# Editing a minibinder against a DUF952 domain-containing protein

Target, a DUF952 domain-containing protein: MIYHVVPLAEWTADPDRPYAPASLADDGFVHCSPDEPTTLAVVNAFYRTAPRPLLALVLDESRLTAPLKWERAAPAPPPGVPTGTPFPHVHGPLDRDAVTSVKEVCFDERNRATGLRDTPPGKVGCRLDPGA

Starting design: MSERRRRMRELLERMMEYLQEMEELLKASGDYNEDLREEIEEMREIVQWFMSYPPTPTRFRNFRETFQSFQEVVEEHLVNRLRSK

Predicted complex (target, then binder):
């Protein structure tokens, strides 16, 4: 299982199209992470100001149709991740049916990612905050 | 070195100078707590990596936004400290 970080609004914007984040056009691949601690480190380094709710998509690698390559972090692992940790890079759009579960990134009062929380099945794309 | 890489390196050098200045001001004011120290150290680590190994456009853009948000937090902290003195 590998992880991809995406704002809820972006994940749900065009649900009938293959999911192709801007990094695919800009960097040549979709950024993914190998485990939950690494996912949190990536959020803390690169997604502190991303729109919320912020999701971590849990992907079954066997369901991906685009090439998956395990490479050194580009350019470096985020703080707290060992140097040389291989990162999964997906060289094409993510298959939506490769998502096996959706987790929400939890943040503390200092705006730091502290954990991943399970989202109930069939609720992908729902806001979890109490009403306004 | 390309013009884009030169410009990126110049931005990273300014970020490094900023982090050093903020750390010095916080230490002098007595406000250099463990939380701010950890944030500064993490930002410095990322800047140092990007100076050695150019990031992808997405990683640089996202880091720049995170760094700017941190700048605002530190500057607000220092301004509030001056008002309380």

All structures and effects on binding described here came from computational prediction, not from laboratory measurement.

## Step 1: Ile46→Tyr

Ile46→Tyr, in the binder's helix 2, was predicted to be strongly deleterious relative to the starting design. The isoleucine had rested against target Ala45 and Pro79, both small and nonpolar. With tyrosine, the binder could not be placed reliably on the target, so the long aromatic side chain may have been a poor fit for that space.

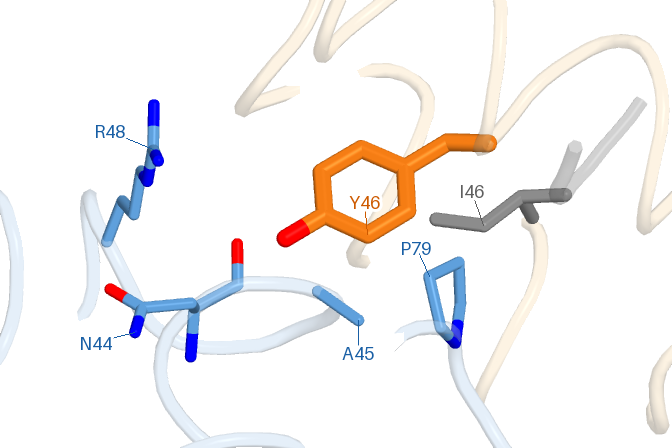
Binder Ile46→Tyr near target Asn44, Ala45, Arg48 and Pro79, with the old side chain in gray, the new one in orange and target residues in blue. Throughout, dashed lines are the polar contacts of just the one model drawn; the text follows the consensus of the predictions, so the two can differ.

## Step 2: Asn62→Leu

The Asn62→Leu variant ranked far worse than the starting design. In helix 3, the asparagine had lain against target Phe46. Leucine kept that contact and also reached target Tyr47, but the salt bridge between binder Arg61 and target Asp26 disappeared. Although leucine is a natural partner for aromatic rings, the site may have needed a smaller or more polar group.

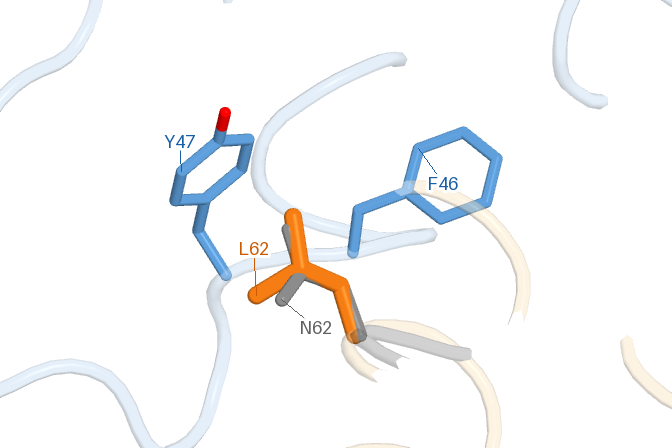
Binder Asn62→Leu beside target Phe46 and Tyr47.

## Step 3: Glu39→Asp

Glu39→Asp outperformed the starting design in silico and was carried forward. This helix 2 residue formed salt bridges with target Arg48, Arg110 and Arg112 both before and after the edit, so a change of partners could not explain the gain. Aspartate carries the same charge on a shorter, less flexible side chain, which may have held it more favorably among the arginines.

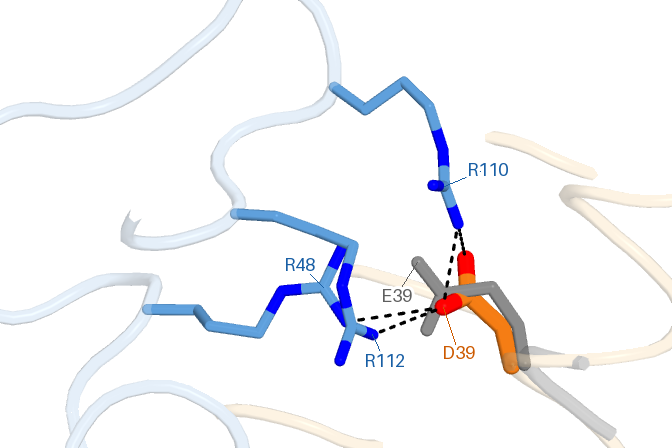
Binder Glu39→Asp with target Arg48, Arg110 and Arg112.

## Step 4: Glu45→Val

Glu45→Val ranked worse than the best design so far and was dropped. Both side chains touched target Pro79 from helix 2, leaving no obvious cause in the contacts. Glutamate's long stem may have covered the proline better, or its charge may have suited the arginine-rich surface in that region.

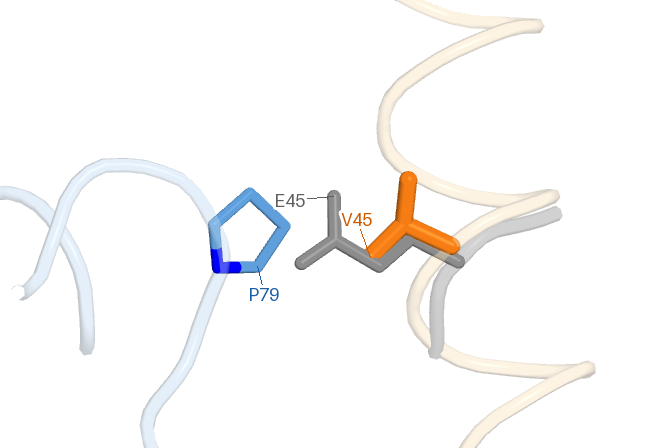
Binder Glu45→Val next to target Pro79.

## Step 5: Asp39→Leu + Arg59→Lys

Asp39→Leu + Arg59→Lys was predicted to diminish binding sharply, and neither edit was kept. Binder Asp39 had paired with target Arg48, Arg110 and Arg112, while binder Arg59, in helix 3, had lain against target His31 and Phe46. The variant gave no dependable binding arrangement. Leucine cannot form salt bridges, and lysine lacks the flat guanidinium group that lets arginine lie along rings. Either loss could have been responsible.

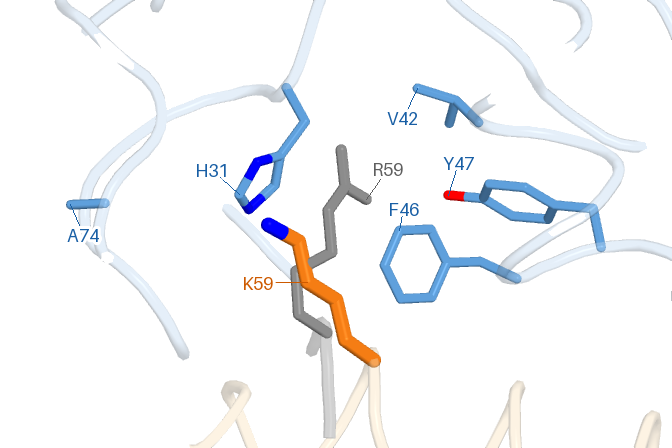
Binder Arg59→Lys among target His31, Val42, Phe46, Tyr47 and Ala74.

## Step 6: Asp39→Tyr

Asp39→Tyr underperformed the best design so far by a wide margin in silico. A bulky, neutral ring replaced the carboxylate that had engaged target Arg48, Arg110 and Arg112, and the binder's placement became uncertain. Taken with the earlier variants at this position, the result suggested that the arginine cluster needed a compact negative charge.

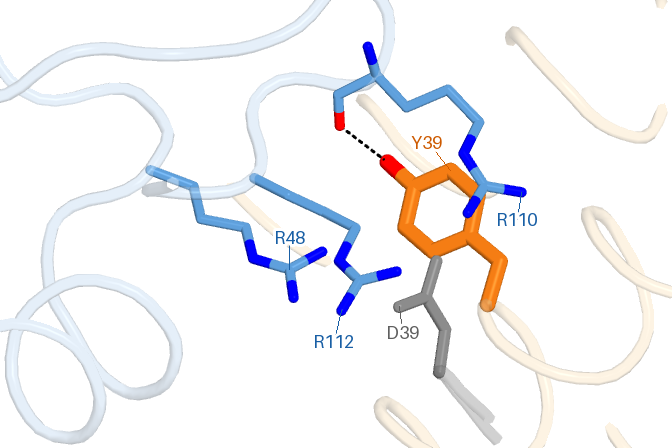
Binder Asp39→Tyr facing target Arg48, Arg110 and Arg112.

## Step 7: Glu42→Arg

The charge reversal Glu42→Arg, in helix 2, was predicted to be highly deleterious. Glutamate had touched target Pro79 and formed a salt bridge with target Arg112. Arginine retained the proline contact but brought a positive charge close to target Arg48 and Arg112, where repulsion was the likely cost.

Other contacts shifted too. Binder Asp39 lost its bridge to target Arg110, binder Asp35 gained one to target Arg112, and binder Trp49 reached target Pro77 and Pro78. These gains did not rescue the variant.

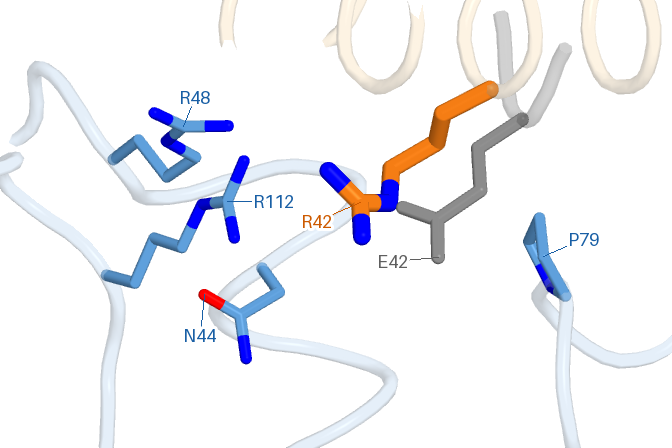
Binder Glu42→Arg near target Asn44, Arg48, Pro79 and Arg112.

## Step 8: Glu45→Asp + Ile46→Val

With Glu45→Asp + Ile46→Val, the design ranked far below the best design so far. Both original helix 2 residues had touched target Pro79, and the isoleucine had also met target Ala45. After the edits, the model found no convincing complex. Each replacement kept its chemical character but was one carbon shorter, hinting that reach mattered here, though the two effects could not be separated.

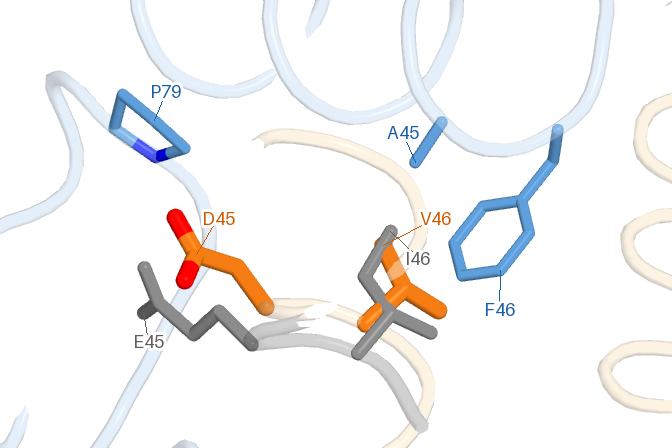
Binder Glu45→Asp + Ile46→Val with target Ala45, Phe46 and Pro79.

## Step 9: Pro57→Val

Pro57→Val was predicted to be neutral and was not carried forward. At the start of helix 3, the proline had only grazed target Asp26 and Asp27. Valine settled against that Asp26 and made a backbone hydrogen bond to Asp27, plausibly because it has the backbone NH that proline lacks.

Binder Trp49 gained contact with target Pro75, and binder Thr56 and Thr58 with target His31. However, binder Pro55 left target Pro75, and binder Thr56 lost its hydrogen bond to target Asp27. The gains and losses appeared to cancel.

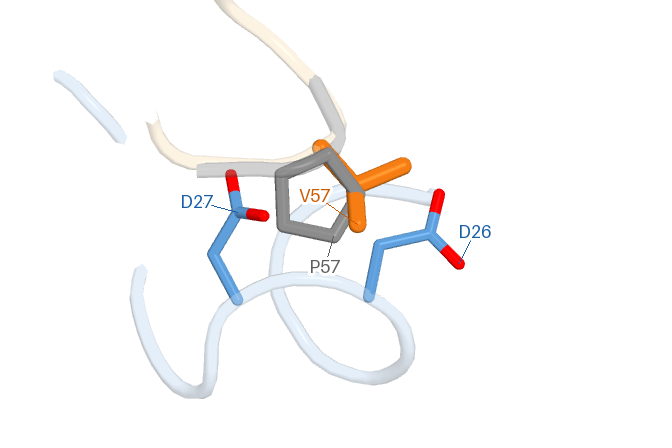
Binder Pro57→Val beside target Asp26 and Asp27.

## Step 10: Tyr53→His + Pro54→Phe

Tyr53→His + Pro54→Phe underperformed in silico against the best design so far. Both positions lay in the loop between helices 2 and 3 and had made only glancing contact with target Pro75. The new rings stayed just as peripheral, with the histidine also brushing target Arg72, while binder Arg59 gained contact with target Pro75. These contacts did not account for the decline. Either edit may have changed the loop's preferred shape.

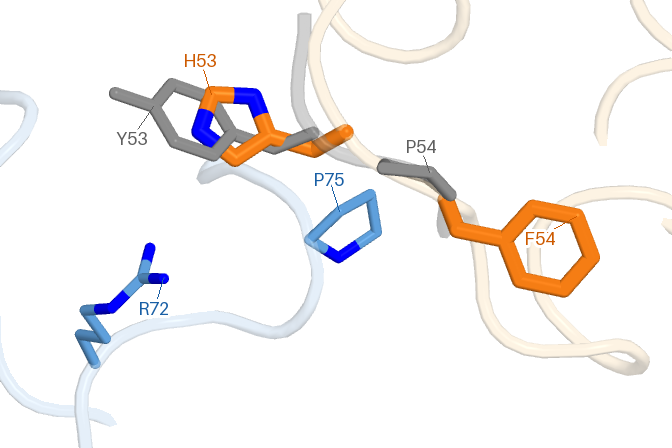
Binder Tyr53→His + Pro54→Phe near target Arg72 and Pro75.

## Step 11: Tyr53→Gly

Tyr53→Gly was predicted to boost binding, and the variant, which still carried Asp39, became the best design so far. Glycine skimmed target Pro75 much as tyrosine had, and binder Pro55 lost its contact with that proline. With no new interaction to explain it, the benefit may have come from the backbone. Glycine can adopt angles that are unfavorable for other residues, which often helps a chain turn at the end of a helix.

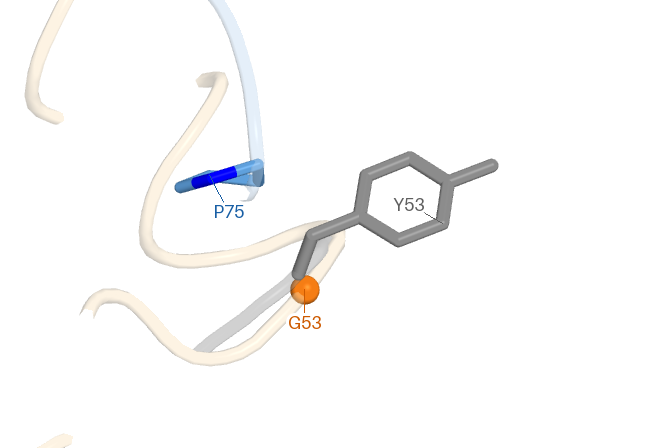
Binder Tyr53→Gly next to target Pro75.

## Step 12: Asn62→Met

Asn62→Met ranked much worse than the best design so far. The helix 3 asparagine had met target Phe46, whereas the methionine variant had no trustworthy placement on the target. Both branched leucine and flexible methionine had now fared badly here, supporting the inference that the position called for a small, polar side chain despite its aromatic neighbor.

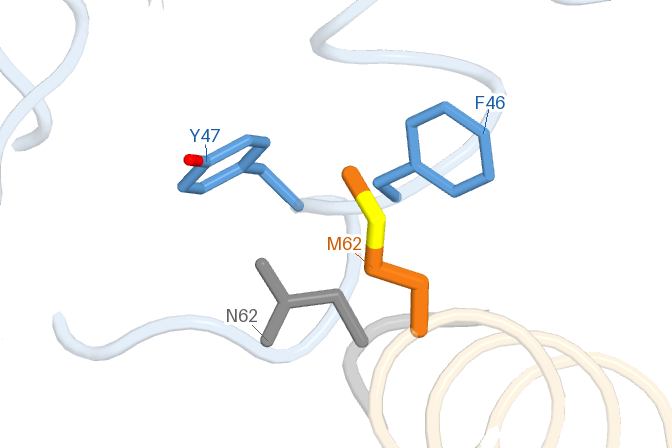
Binder Asn62→Met with target Phe46 and Tyr47.

## Step 13: Ile46→Thr

A large drop in binding was predicted for Ile46→Thr. The model could no longer position the binder with confidence. Threonine is branched like isoleucine, but it is shorter and would offer a hydroxyl to the nonpolar target Ala45 and Pro79. Since tyrosine and the paired edit containing valine had also ranked far worse, the site seemed to require a close match in both size and hydrophobicity.

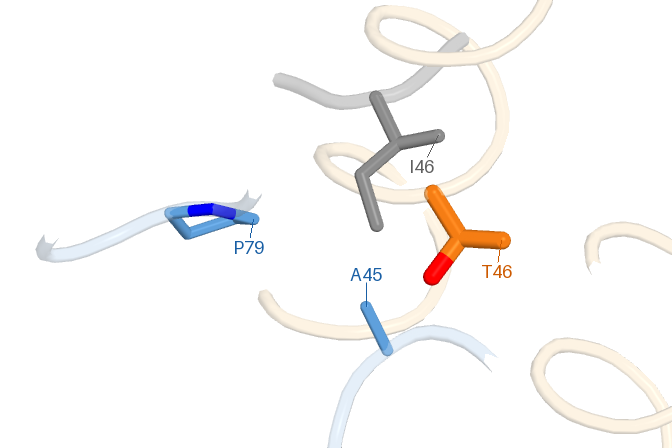
Binder Ile46→Thr near target Ala45 and Pro79, with the variant superimposed on the earlier design's pose.

## Step 14: Phe50→Leu

Phe50→Leu, in helix 2, underperformed severely in silico. Phenylalanine had spanned target Phe46 and Pro75, but leucine reached only the proline. Along the same helix, binder Glu42 and Glu45 lost touch with target Pro79, and binder Asp39 lost its bridge to target Arg112. Binder Glu42 instead gained a bridge to target Arg48, and binder Trp49 met target Pro77 and Pro78. The aromatic contact had probably helped to seat the whole helix.

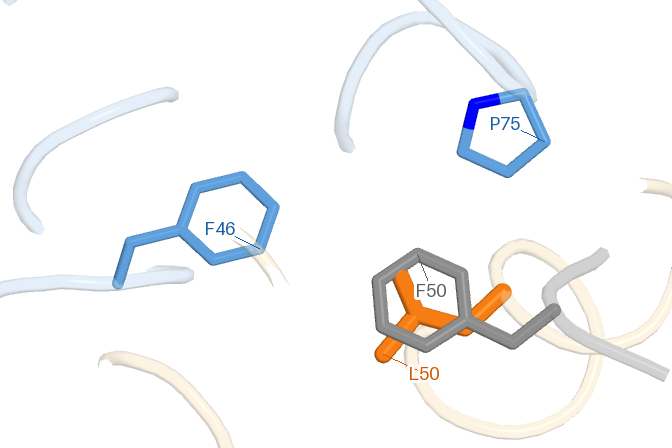
Binder Phe50→Leu with target Phe46 and Pro75.

## Step 15: Gly53→Leu

Gly53→Leu was predicted to be strongly deleterious, so the glycine stayed. It had made only marginal contact with target Pro75, yet replacing it left the binder's position unresolved. Leucine may have restricted the turn or crowded the target. Because the larger tyrosine had been tolerated in earlier designs, size alone was not a sufficient explanation.

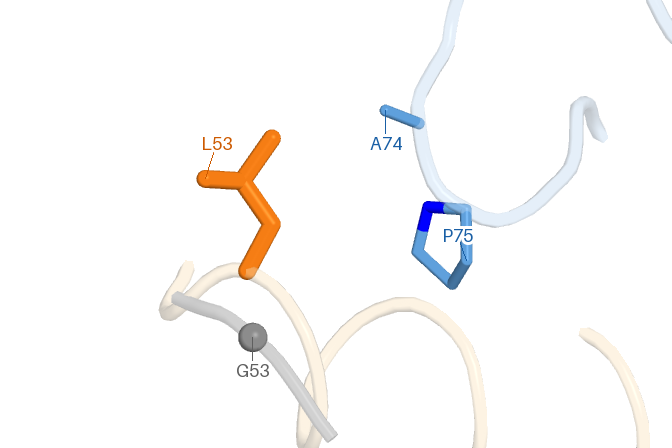
Binder Gly53→Leu near target Ala74 and Pro75.

## Step 16: Glu45→Ala

The Glu45→Ala variant ranked worse than the best design so far. Alanine gave up the contact with target Pro79 and made no consistent contact of its own, although binder Trp49 picked up target Pro78. Valine had kept the Pro79 contact and still underperformed, so glutamate's length, perhaps together with its charge, seemed to matter more than simply touching the proline.

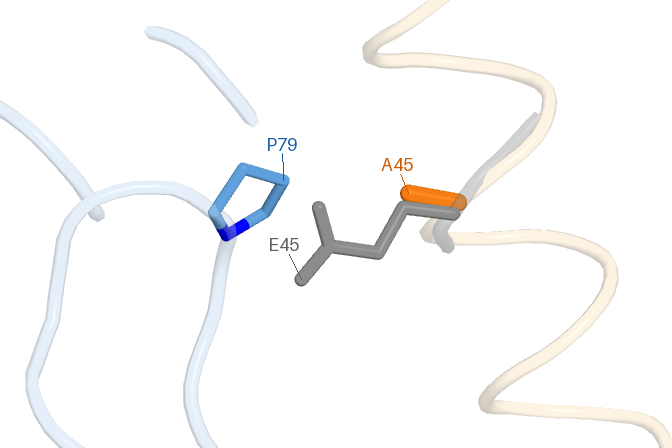
Binder Glu45→Ala beside target Pro79.

## Step 17: Asp35→Tyr + Thr58→Ile

Asp35→Tyr + Thr58→Ile was predicted to diminish binding greatly. In helix 2, Asp35 had lain against target Arg110, forming a salt bridge and a backbone hydrogen bond with it. In helix 3, Thr58 had touched target Ser23 and hydrogen-bonded to target Asp27 through both side chain and backbone. The variant yielded no reliable complex. It removed a carboxylate and a hydroxyl at opposite ends of the interface, and the blame could not be assigned to either alone.

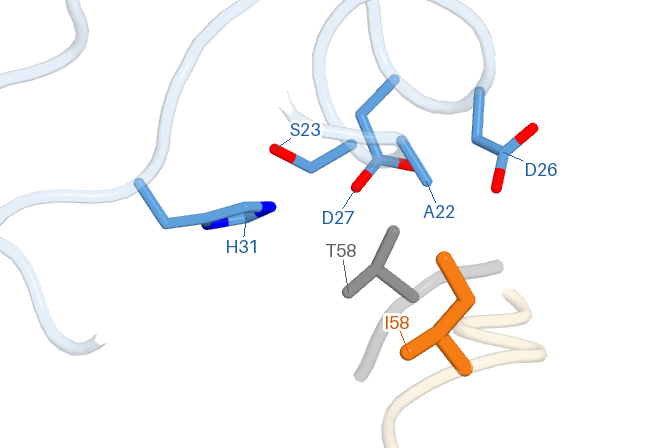
Binder Thr58→Ile among target Ala22, Ser23, Asp26, Asp27 and His31.

## Step 18: Glu38→Arg + Ser69→His

Glu38→Arg + Ser69→His was predicted to be beneficial, and both edits were kept. In helix 2, Glu38 had made no persistent contact, whereas arginine lay against target Arg112. This put like charges close together, although arginines can stack their flat guanidinium groups. In helix 3, Ser69 had only brushed target Thr49, while histidine rested against it and hydrogen-bonded to target Asn111. Both edits extended the interface, but neither was tried alone, so their individual effects remained unknown.

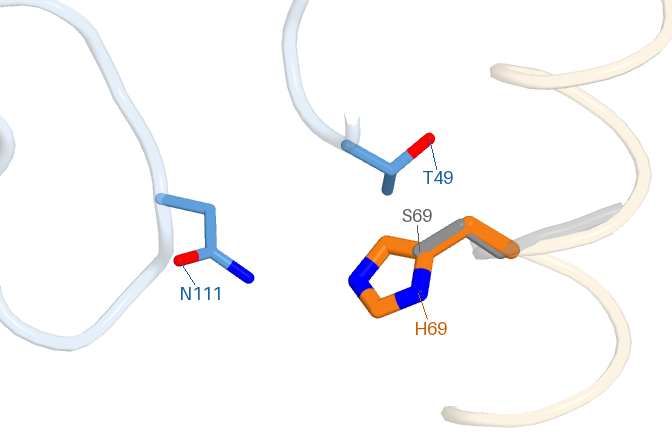
Binder Ser69→His with target Thr49 and Asn111.

## The resulting design

The best design overall carried Glu38→Arg + Glu39→Asp + Tyr53→Gly + Ser69→His. It ranked far better than the starting design, and its interface was predicted with confidence.

Final sequence: MSERRRRMRELLERMMEYLQEMEELLKASGDYNEDLRRDIEEMREIVQWFMSGPPTPTRFRNFRETFQHFQEVVEEHLVNRLRSK

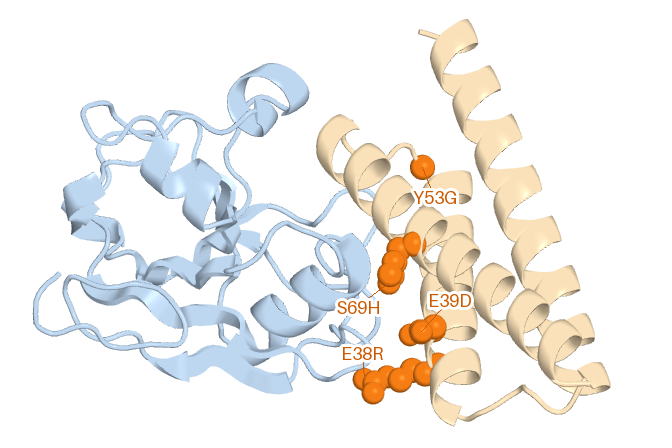
The whole final complex, with the target in pale blue, the binder in pale orange and side chains that differ from the start as orange spheres.

## What this target wants from a binder

The predictions favored acidic side chains facing target Arg48, Arg110 and Arg112. Binder position 39 did best with aspartate, supported by binder Glu42 and Asp35, although Asp35 was only changed in a pair. Neutral residues at 39 and a positive charge at 42 were disfavored. Binder Arg38 was accommodated beside this cluster, with its own contribution uncertain.

Across target Ala45, Phe46, Pro75 and Pro79, the predictions favored closely fitted side chains on the binder: isoleucine at 46, phenylalanine at 50 and full-length glutamate at 45. Shortening these was costly, as was tyrosine at 46. Binder position 62 preferred asparagine to larger hydrophobic residues, and loop position 53 did best with glycine.

In the modelled complex, binder Thr56, Thr58 and Arg61 supplied polar partners for target Asp26 and Asp27, binder Arg59 engaged target His31 and Phe46, and binder His69 reached target Thr49 and Asn111. None of these was edited alone, so the case for them was less direct. Overall, the predictions favored matching charge and shape and keeping the loop free to turn, while adding hydrophobic bulk for its own sake brought no benefit.